Mutating a minibinder against a Microbacterium PTS subunit

The target is the PTS sugar transporter subunit IIB from Microbacterium.

Target sequence: MITLLRVDHRLIHGQVVLSWLTQYDSNAILIANDDLPSDDLRKQTLRLAKPADAKLVIKTVDDAIAAIAEGRTDAYRLFILTENVADACRIAEACADVDHINLGGTRPSADATRVTSTVALTAADRARLELIAARGVHVEARAVPSDRETVIGATR

Starting binder sequence: SLQEAIEEKKYEQLRELVEVVADQAEETGGNLSKEYLDRVEKLFNAHKKSMKKKNVELVEKLNRTEKYAKREGNDYMLKVLEMMRKDFM

Folding the sequences together gives this model.
């Protein structure tokens, strides 16, 4: 079961990911990223960063979607990480079991409007997230689980 | 240029490795295993020769991280931290 889909441009850093895994009772991390499978330095750095008891799997976005659709992740309480909003949207659009998107941190961009201290959205990303939220997905921005949510997309 | 962008990406990825090690050192109180530190050293050395950029902030982070190694008496960790520090001095 998918416990959370989180966007964080740093992916795994410090104790932040551990607090999210604990909050959502997750035992596996799936990083969906099109560049990481061929990026040895960053991939191995992320393997050094993972919590000791969590399984870490790194796949392209399309391979992650296929693994979920084929039931290959069903045995896990699965926490999904993407580096950016667009990749999270690709997963949420393809996987009906995604019911919660957390926006943790986005890379700075001149074209983005700030939502929280750590999250800014381009108009295109906001529009895409609002469509996903309109289908019943809970979309919110928080850096850590103890923060108050900033909800994306109005209730119907 | 493209080559400059590639080198800057590699530099940022080495900085990320140092930050991960610093965070793990803080979390464990300097109790990092020889196996973990061997993986760090091997990974850093495989990529470091393309980087010749000073970073005072990162050196200061490594200096603070050294305190955890000293408190734990982890001499192997002290060696790995010093090896990494040299590349940013």

All structures and binding effects here come from computation rather than measurement.

1. Q: What happens when glutamate 27, in the binder's first helix, is changed to methionine?
A: Predicted binding is improved. Glu27 touches and hydrogen-bonds to the target's Gln15. Met27 gives up the bond but lies against both Gln15 and the neighbouring Gly14, while the binder's Tyr36 gains a hydrogen bond to the backbone of target Leu48. A flexible, nonpolar side chain may cover this spot at less cost than a charged one, which must shed water. This design becomes the current lead.

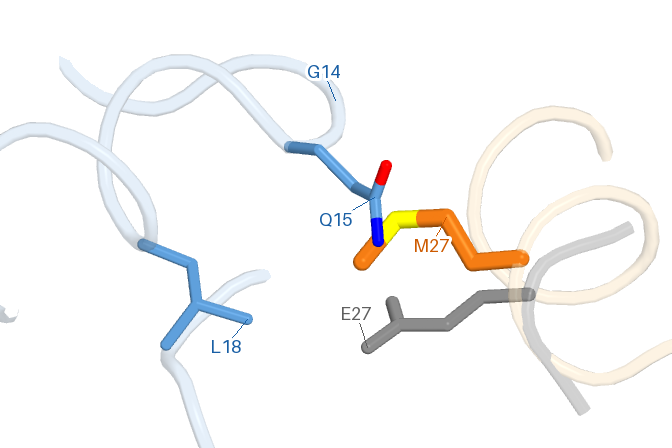
Glutamate 27 to methionine near target Gly14, Gln15 and Leu18, with the old side chain gray, the new one orange and target residues blue. Only one of the repeated predictions is pictured each time, with dashes for its possible hydrogen bonds; only those that persist from model to model count as bonds in the text.

2. Q: What comes of changing glutamine 24 to lysine in the first helix and alanine 46 to lysine in the second?
A: Predicted affinity is higher. Gln24 only grazes the target's Leu48 and Ala49, whereas Lys24 rests on Ala49 and hydrogen-bonds to the backbone of target Lys50. Ala46 has no lasting contact, but Lys46 forms a salt bridge with target Asp40. The binder's His47 also settles against Asp40, though its Glu16 loses a salt bridge to target Arg42. Either lysine could account for the gain, and both carry forward in the current lead.

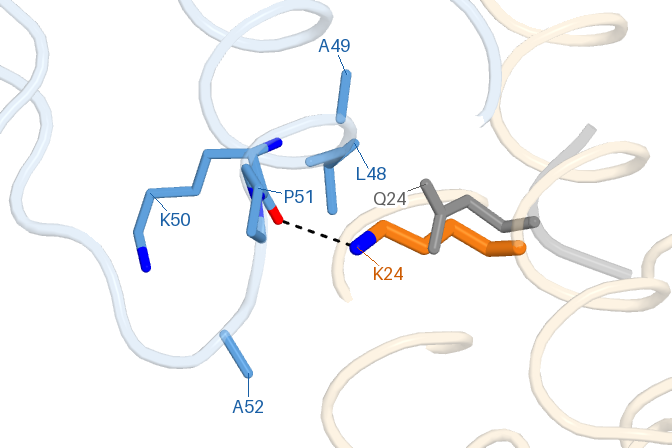
Glutamine 24 to lysine, with the target stretch from Leu48 to Ala52.

3. Q: How does the binder respond to leucine 17 to serine together with valine 20 to leucine, both in the first helix?
A: Predicted binding is sharply reduced, and the variant cannot be placed reliably on the target. In the current lead, Leu17 sits against the target's Thr45, and Val20 against Thr45, Leu48 and Ala49. Serine could leave a gap and the larger leucine could crowd the target helix, but the two effects cannot be separated. Neither mutation is kept.

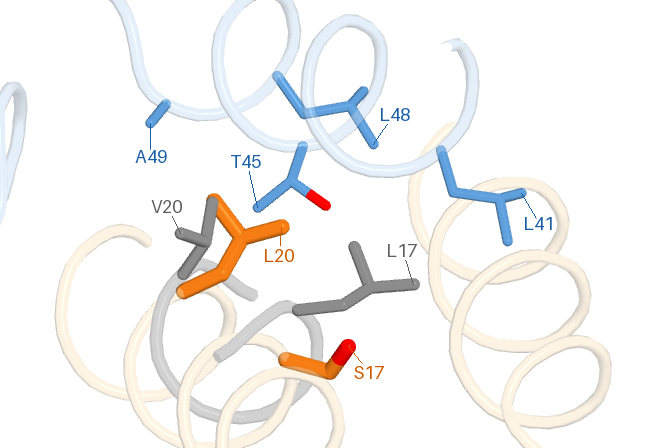
Leucine 17 to serine and valine 20 to leucine, beside target Leu41, Thr45, Leu48 and Ala49.

4. Q: What about aspartate 23 to asparagine in the first helix, with leucine 43 to methionine in the second?
A: The pair lowers predicted affinity. Asn23 still touches the target's Gly14 but lacks the hydrogen bond that Asp23 makes to its backbone. Leu43 contacts target Leu41 and Gln44, while Met43 shifts away from Leu41 to lie along Gln44, Thr45 and Leu48. The binder's Val40 also loses Leu48, and its His47 loses both its hydrogen bond and its packing with target Asp40. Either mutation may be responsible, and both are set aside.

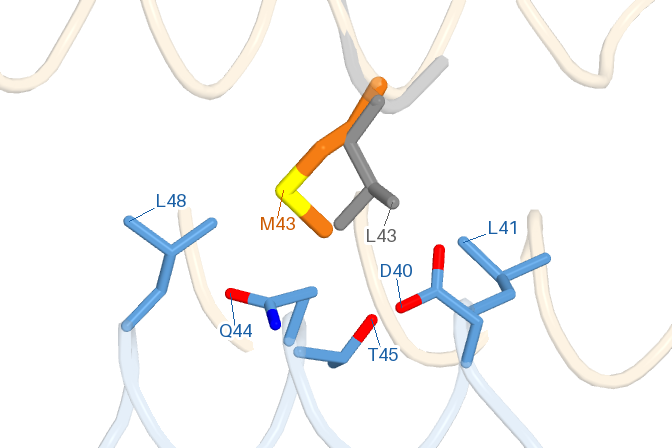
Leucine 43 to methionine among target Asp40, Leu41, Gln44, Thr45 and Leu48.

5. Q: What is the effect of tyrosine 76 to lysine, in the binder's fourth helix?
A: Predicted binding is essentially unchanged. Neither side chain makes sustained contact with the target, which probably explains why trading an aromatic ring for a positive charge matters so little. The current lead keeps Tyr76.

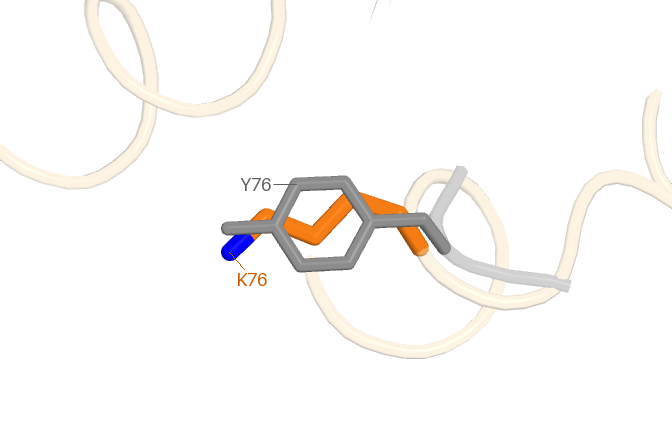
Tyrosine 76 to lysine, with no target residue near enough to draw.

6. Q: How does histidine 47 to methionine, in the second helix, turn out?
A: Predicted affinity is much lower. His47 hydrogen-bonds to the target's Asp40 and lies against Asp40 and Leu41. Methionine, a poor partner for a carboxylate, retains only Leu41. The binder's Gln13 and Leu14 also let go of Leu41, and Gln13 loses its hydrogen bond to target Asp39. Glu16 regains its salt bridge to target Arg42, and Glu16 and Leu43 reach target Thr45, but these do not compensate. The wider rearrangement may matter as much as the missing histidine bond. His47 stays.

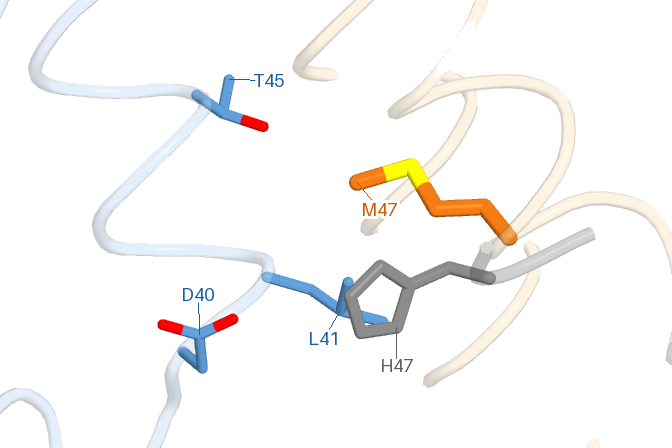
Histidine 47 to methionine, next to target Asp40, Leu41 and Thr45.

7. Q: And if leucine 43 is changed to phenylalanine?
A: There is a large drop in predicted affinity. Phe43 keeps leucine's contacts with the target's Leu41 and Gln44 and adds Leu48, but the binder's first helix loses ground. Gln13 no longer hydrogen-bonds to target Asp39, Leu14 leaves Leu41, and Leu17 leaves Thr45. The bulky ring plausibly keeps the two binder helices from seating together on the target. Leu43 is retained.

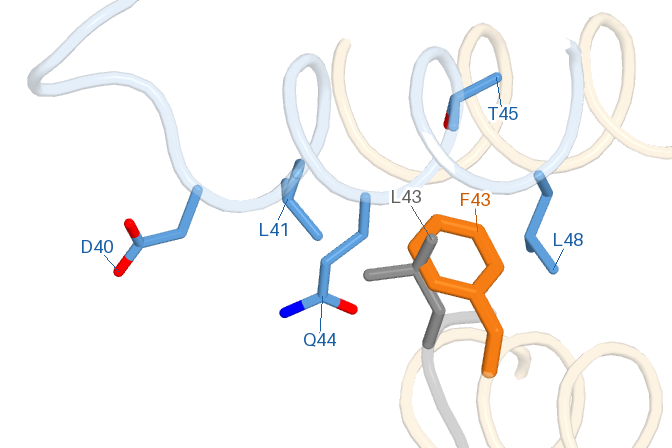
Leucine 43 to phenylalanine, shown with target Asp40, Leu41, Gln44, Thr45 and Leu48.

8. Q: What follows from combining leucine 17 to lysine with lysine 24 to methionine?
A: Predicted binding is greatly reduced, with no trustworthy arrangement of the complex. Lysine puts a charge where Leu17 meets the target's Thr45, and a methionine side chain cannot donate the hydrogen bond that Lys24 offers the backbone of target Lys50. Both are plausible causes, though there are no new contacts to check them against. The current lead stands.

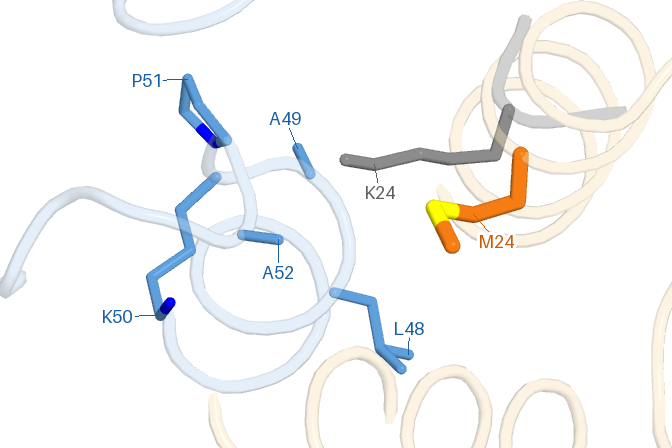
Lysine 24 to methionine, overlaid on the current lead's pose near target Leu48, Ala49, Lys50 and Pro51.

9. Q: How do leucine 17 to isoleucine and lysine 24 to phenylalanine fare together?
A: Predicted affinity falls steeply. Ile17 still meets the target's Thr45, but Phe24 keeps neither the lysine's contact with Ala49 nor its bond to the Lys50 backbone. The binder's Gln13 also loses its bond to target Asp39, Leu14 loses Leu41, and Val20 loses Thr45. The change at position 24 is the more visible one, yet isoleucine's branching near the backbone could also disturb the fit. Both mutations are dropped.

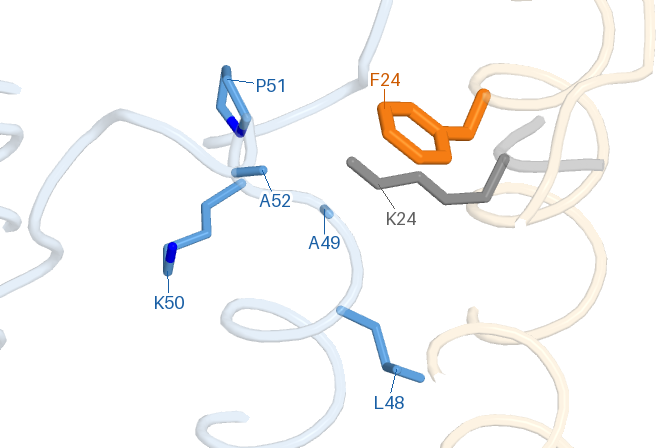
Lysine 24 to phenylalanine, alongside target residues Leu48 to Ala52.

10. Q: What does leucine 17 to arginine do by itself?
A: It leaves predicted binding far weaker and the binder's position uncertain. This time the effect belongs to position 17 alone. A long, charged side chain seems ill suited to the spot where leucine meets the target's Thr45, close to the greasy Leu41 and Leu48 and the positive Arg42. Leu17 remains.

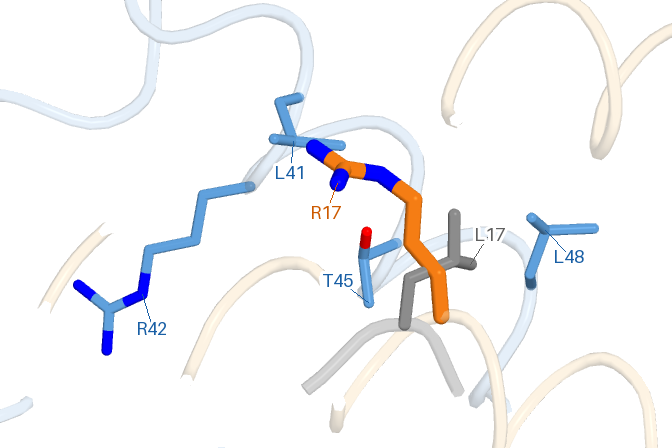
Leucine 17 to arginine, superimposed on the current lead's pose with target Leu41, Arg42, Thr45 and Leu48.

11. Q: What results from glutamine 13 to arginine in the first helix, plus glycine 29 to lysine in a binder loop?
A: Predicted affinity is about the same. Gln13 hydrogen-bonds to the target's Asp39 and touches Leu41. Arg13 forms a salt bridge with Asp39 and lies against Asp39, Leu41 and Arg42, but it brings its positive charge close to that of Arg42. Attraction and repulsion may roughly cancel. Position 29 has no regular contact with the target in either form. Neither mutation is adopted.

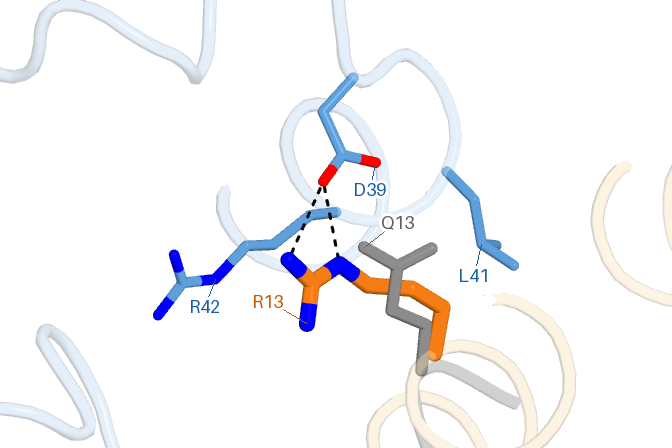
Glutamine 13 to arginine, facing target Asp39, Leu41 and Arg42.

12. Q: What happens with glutamate 7 to glutamine, early in the first helix?
A: The mutation makes no real difference to predicted binding. Neither residue engages the target steadily, so removing this negative charge apparently costs and gains little. The current lead keeps Glu7.

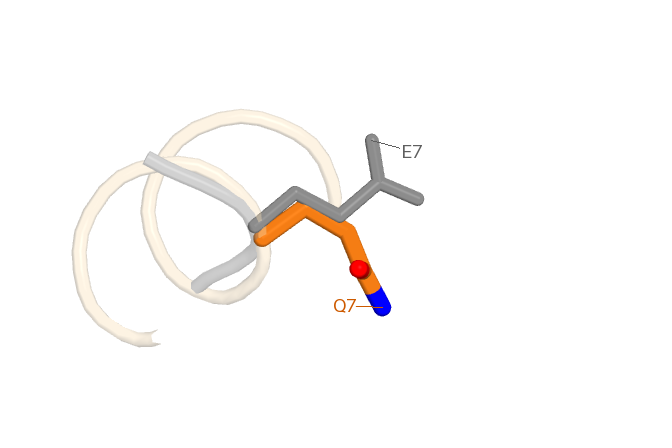
Glutamate 7 to glutamine, with no target residue within drawing range.

13. Q: What is the outcome of leucine 43 to alanine combined with histidine 47 to serine?
A: Predicted binding is reduced. Ala43 only brushes the target's Leu41 and Gln44, where leucine makes firm contact. Ser47 scarcely reaches Leu41 and lacks histidine's hold on Asp40. Both side chains appear too short for their places. Still, the loss is smaller than with Phe43 or Met47 alone, perhaps because leaving space disturbs the rest of the interface less than filling it with an unsuitable shape. The pair is discarded.

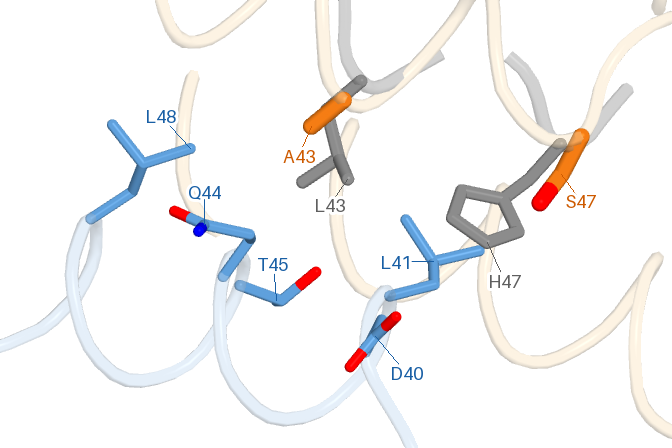
Leucine 43 to alanine and histidine 47 to serine, opposite target Asp40, Leu41, Gln44, Thr45 and Leu48.

14. Q: How does the design do with lysine 24 to glutamate?
A: Predicted affinity is lower. Glu24 holds on to neither the target's Ala49 nor its Lys50 backbone, and the binder's Tyr36 loses its hydrogen bond to the backbone of target Leu48. Carbonyl oxygens tend to be exposed where a helix ends, as the target's does here, so a positive hydrogen-bond donor probably suits the site. Glutamate is no such donor, and neither are the methionine and phenylalanine tried earlier. Lys24 stays.

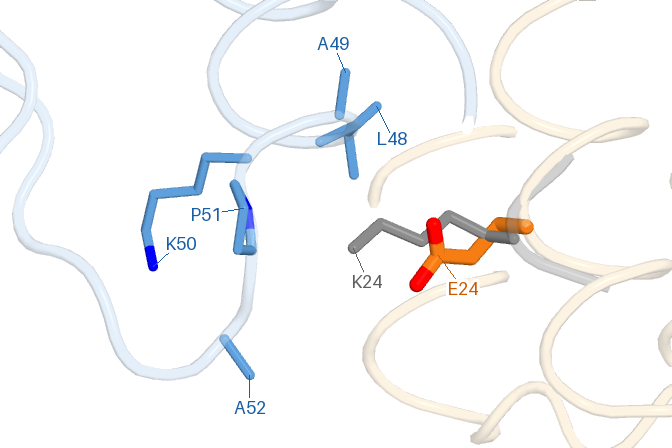
Lysine 24 to glutamate, near target Leu48, Ala49, Lys50, Pro51 and Ala52.

15. Q: What comes of leucine 17 to tyrosine along with tyrosine 36 to arginine, the latter in the second helix?
A: Predicted binding is severely reduced, and no dependable placement emerges. Tyrosine may be too large for Leu17's seat on the target's Thr45. Arginine removes the ring with which Tyr36 covers target Leu48 while hydrogen-bonding to its backbone. The blame cannot be divided, although every variant so far without Leu17 fares much worse. The current lead is unaltered.

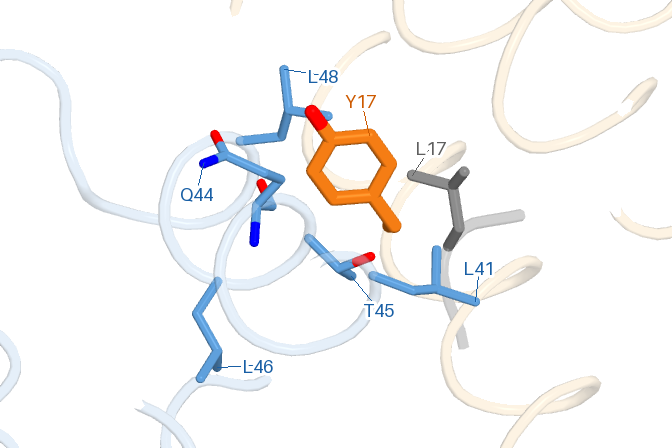
Leucine 17 to tyrosine, laid over the current lead's pose beside target Leu41, Gln44, Thr45, Leu46 and Leu48.

16. Q: What about arginine 39 to asparagine and valine 40 to isoleucine, neighbours in the second helix?
A: Predicted binding is largely unchanged. Both original residues lean on the target's Leu48. Ile40 continues to do so, while the shorter Asn39 hardly reaches it, and the binder's Val20 loses touch with target Thr45. These contacts may contribute little, or the two mutations may offset each other. Neither carries forward.

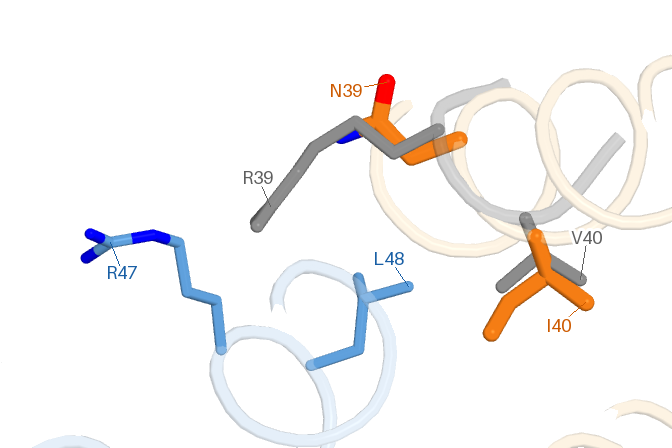
Arginine 39 to asparagine and valine 40 to isoleucine, with target Arg47 and Leu48.

17. Q: What does valine 40 to threonine do?
A: Predicted affinity holds roughly level. Threonine resembles valine in shape but has a hydroxyl in place of a methyl group, and the contact with the target's Leu48 becomes faint. Together with the previous round, this suggests that position 40 tolerates modest changes among similarly branched side chains. The current lead retains Val40.

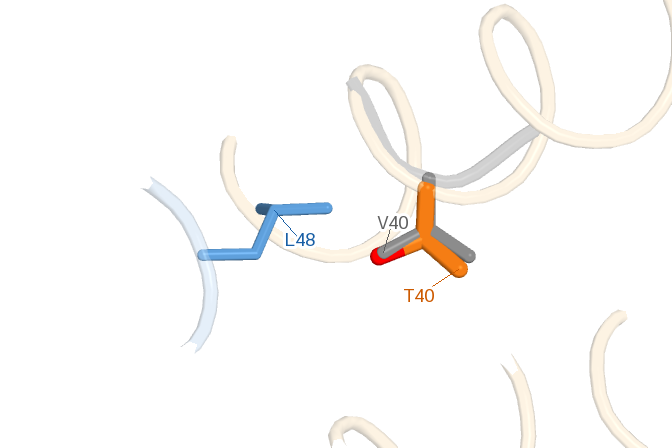
Valine 40 to threonine, beside target Leu48.

18. Q: What happens when tyrosine 36 is changed to tryptophan?
A: The mutation improves predicted binding. Like tyrosine, Trp36 lies against the target's Leu48 and hydrogen-bonds to its backbone. The binder's Lys24 gains a hydrogen bond to the backbone of target Ala49, while His47 loses its packing against target Asp40 but keeps the hydrogen bond. The broader ring may cover Leu48 better while still supplying a donor, though the similar contacts leave the cause unsettled. Trp36 joins the current lead.

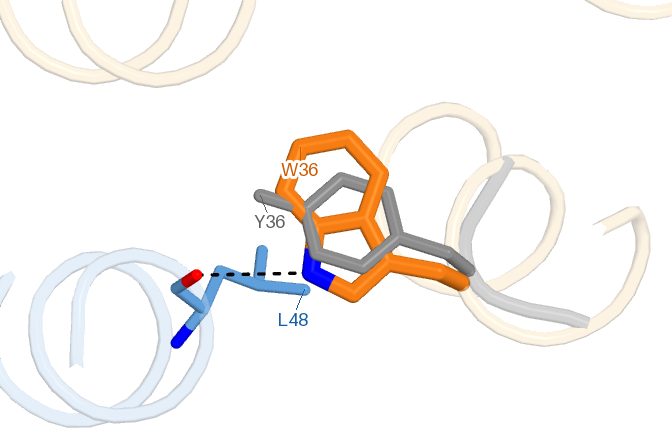
Tyrosine 36 to tryptophan, next to target Leu48.

The best design overall is the one from round 18, which carries Lys24, Met27, Trp36 and Lys46. Its predicted affinity is far higher than the starting binder's, and its interface is modelled with confidence.

Final binder sequence: SLQEAIEEKKYEQLRELVEVVADKAEMTGGNLSKEWLDRVEKLFNKHKKSMKKKNVELVEKLNRTEKYAKREGNDYMLKVLEMMRKDFM

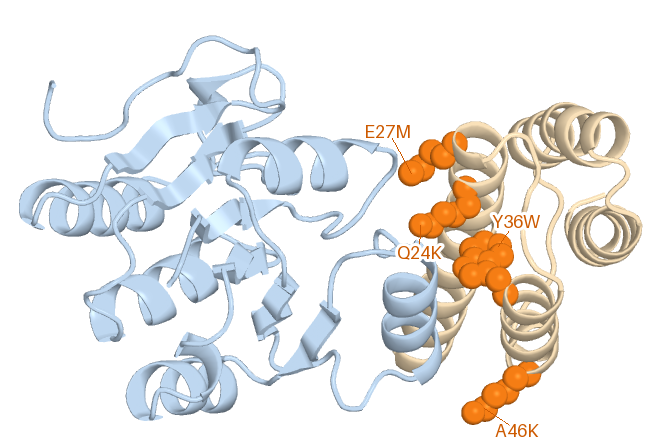
The whole final complex, with the target pale blue, the binder pale orange and the side chains that differ from the start as orange spheres.

The predictions favor a binder that fits nonpolar side chains closely along the target helix bearing Leu41, Thr45, Leu48 and Ala49. On the binder, that means Leu14 against Leu41, Leu17 against Thr45, Val20 against Leu48 and Ala49, and Leu43 against Leu41 and Gln44. Position 36 is best served by a large aromatic residue that can also hydrogen-bond to the Leu48 backbone.

Polar partners are favored at both ends of that helix. At one end, the binder's Lys9 and Gln13 meet target Asp39, while Lys46 and His47 meet target Asp40. At the other, Lys24 donates hydrogen bonds to the backbone of target Ala49 and Lys50. Off to the side, the binder's Asp23 bonds to the target's Gly14 backbone, and methionine is preferred over glutamate at position 27, against target Gln15.

The predictions argue against replacing the binder's Leu17, although only arginine is tested alone there. They also disfavor an aromatic ring at position 43, methionine at 47, shrinking both of those residues together, and an acidic or nonpolar side chain at 24. Positions 7, 13, 29, 39, 40 and 76 accept the mutations tried with little predicted effect. Extra contacts at one position are no gain in these models when they come at the expense of the fit around the target's Asp39 and Leu41.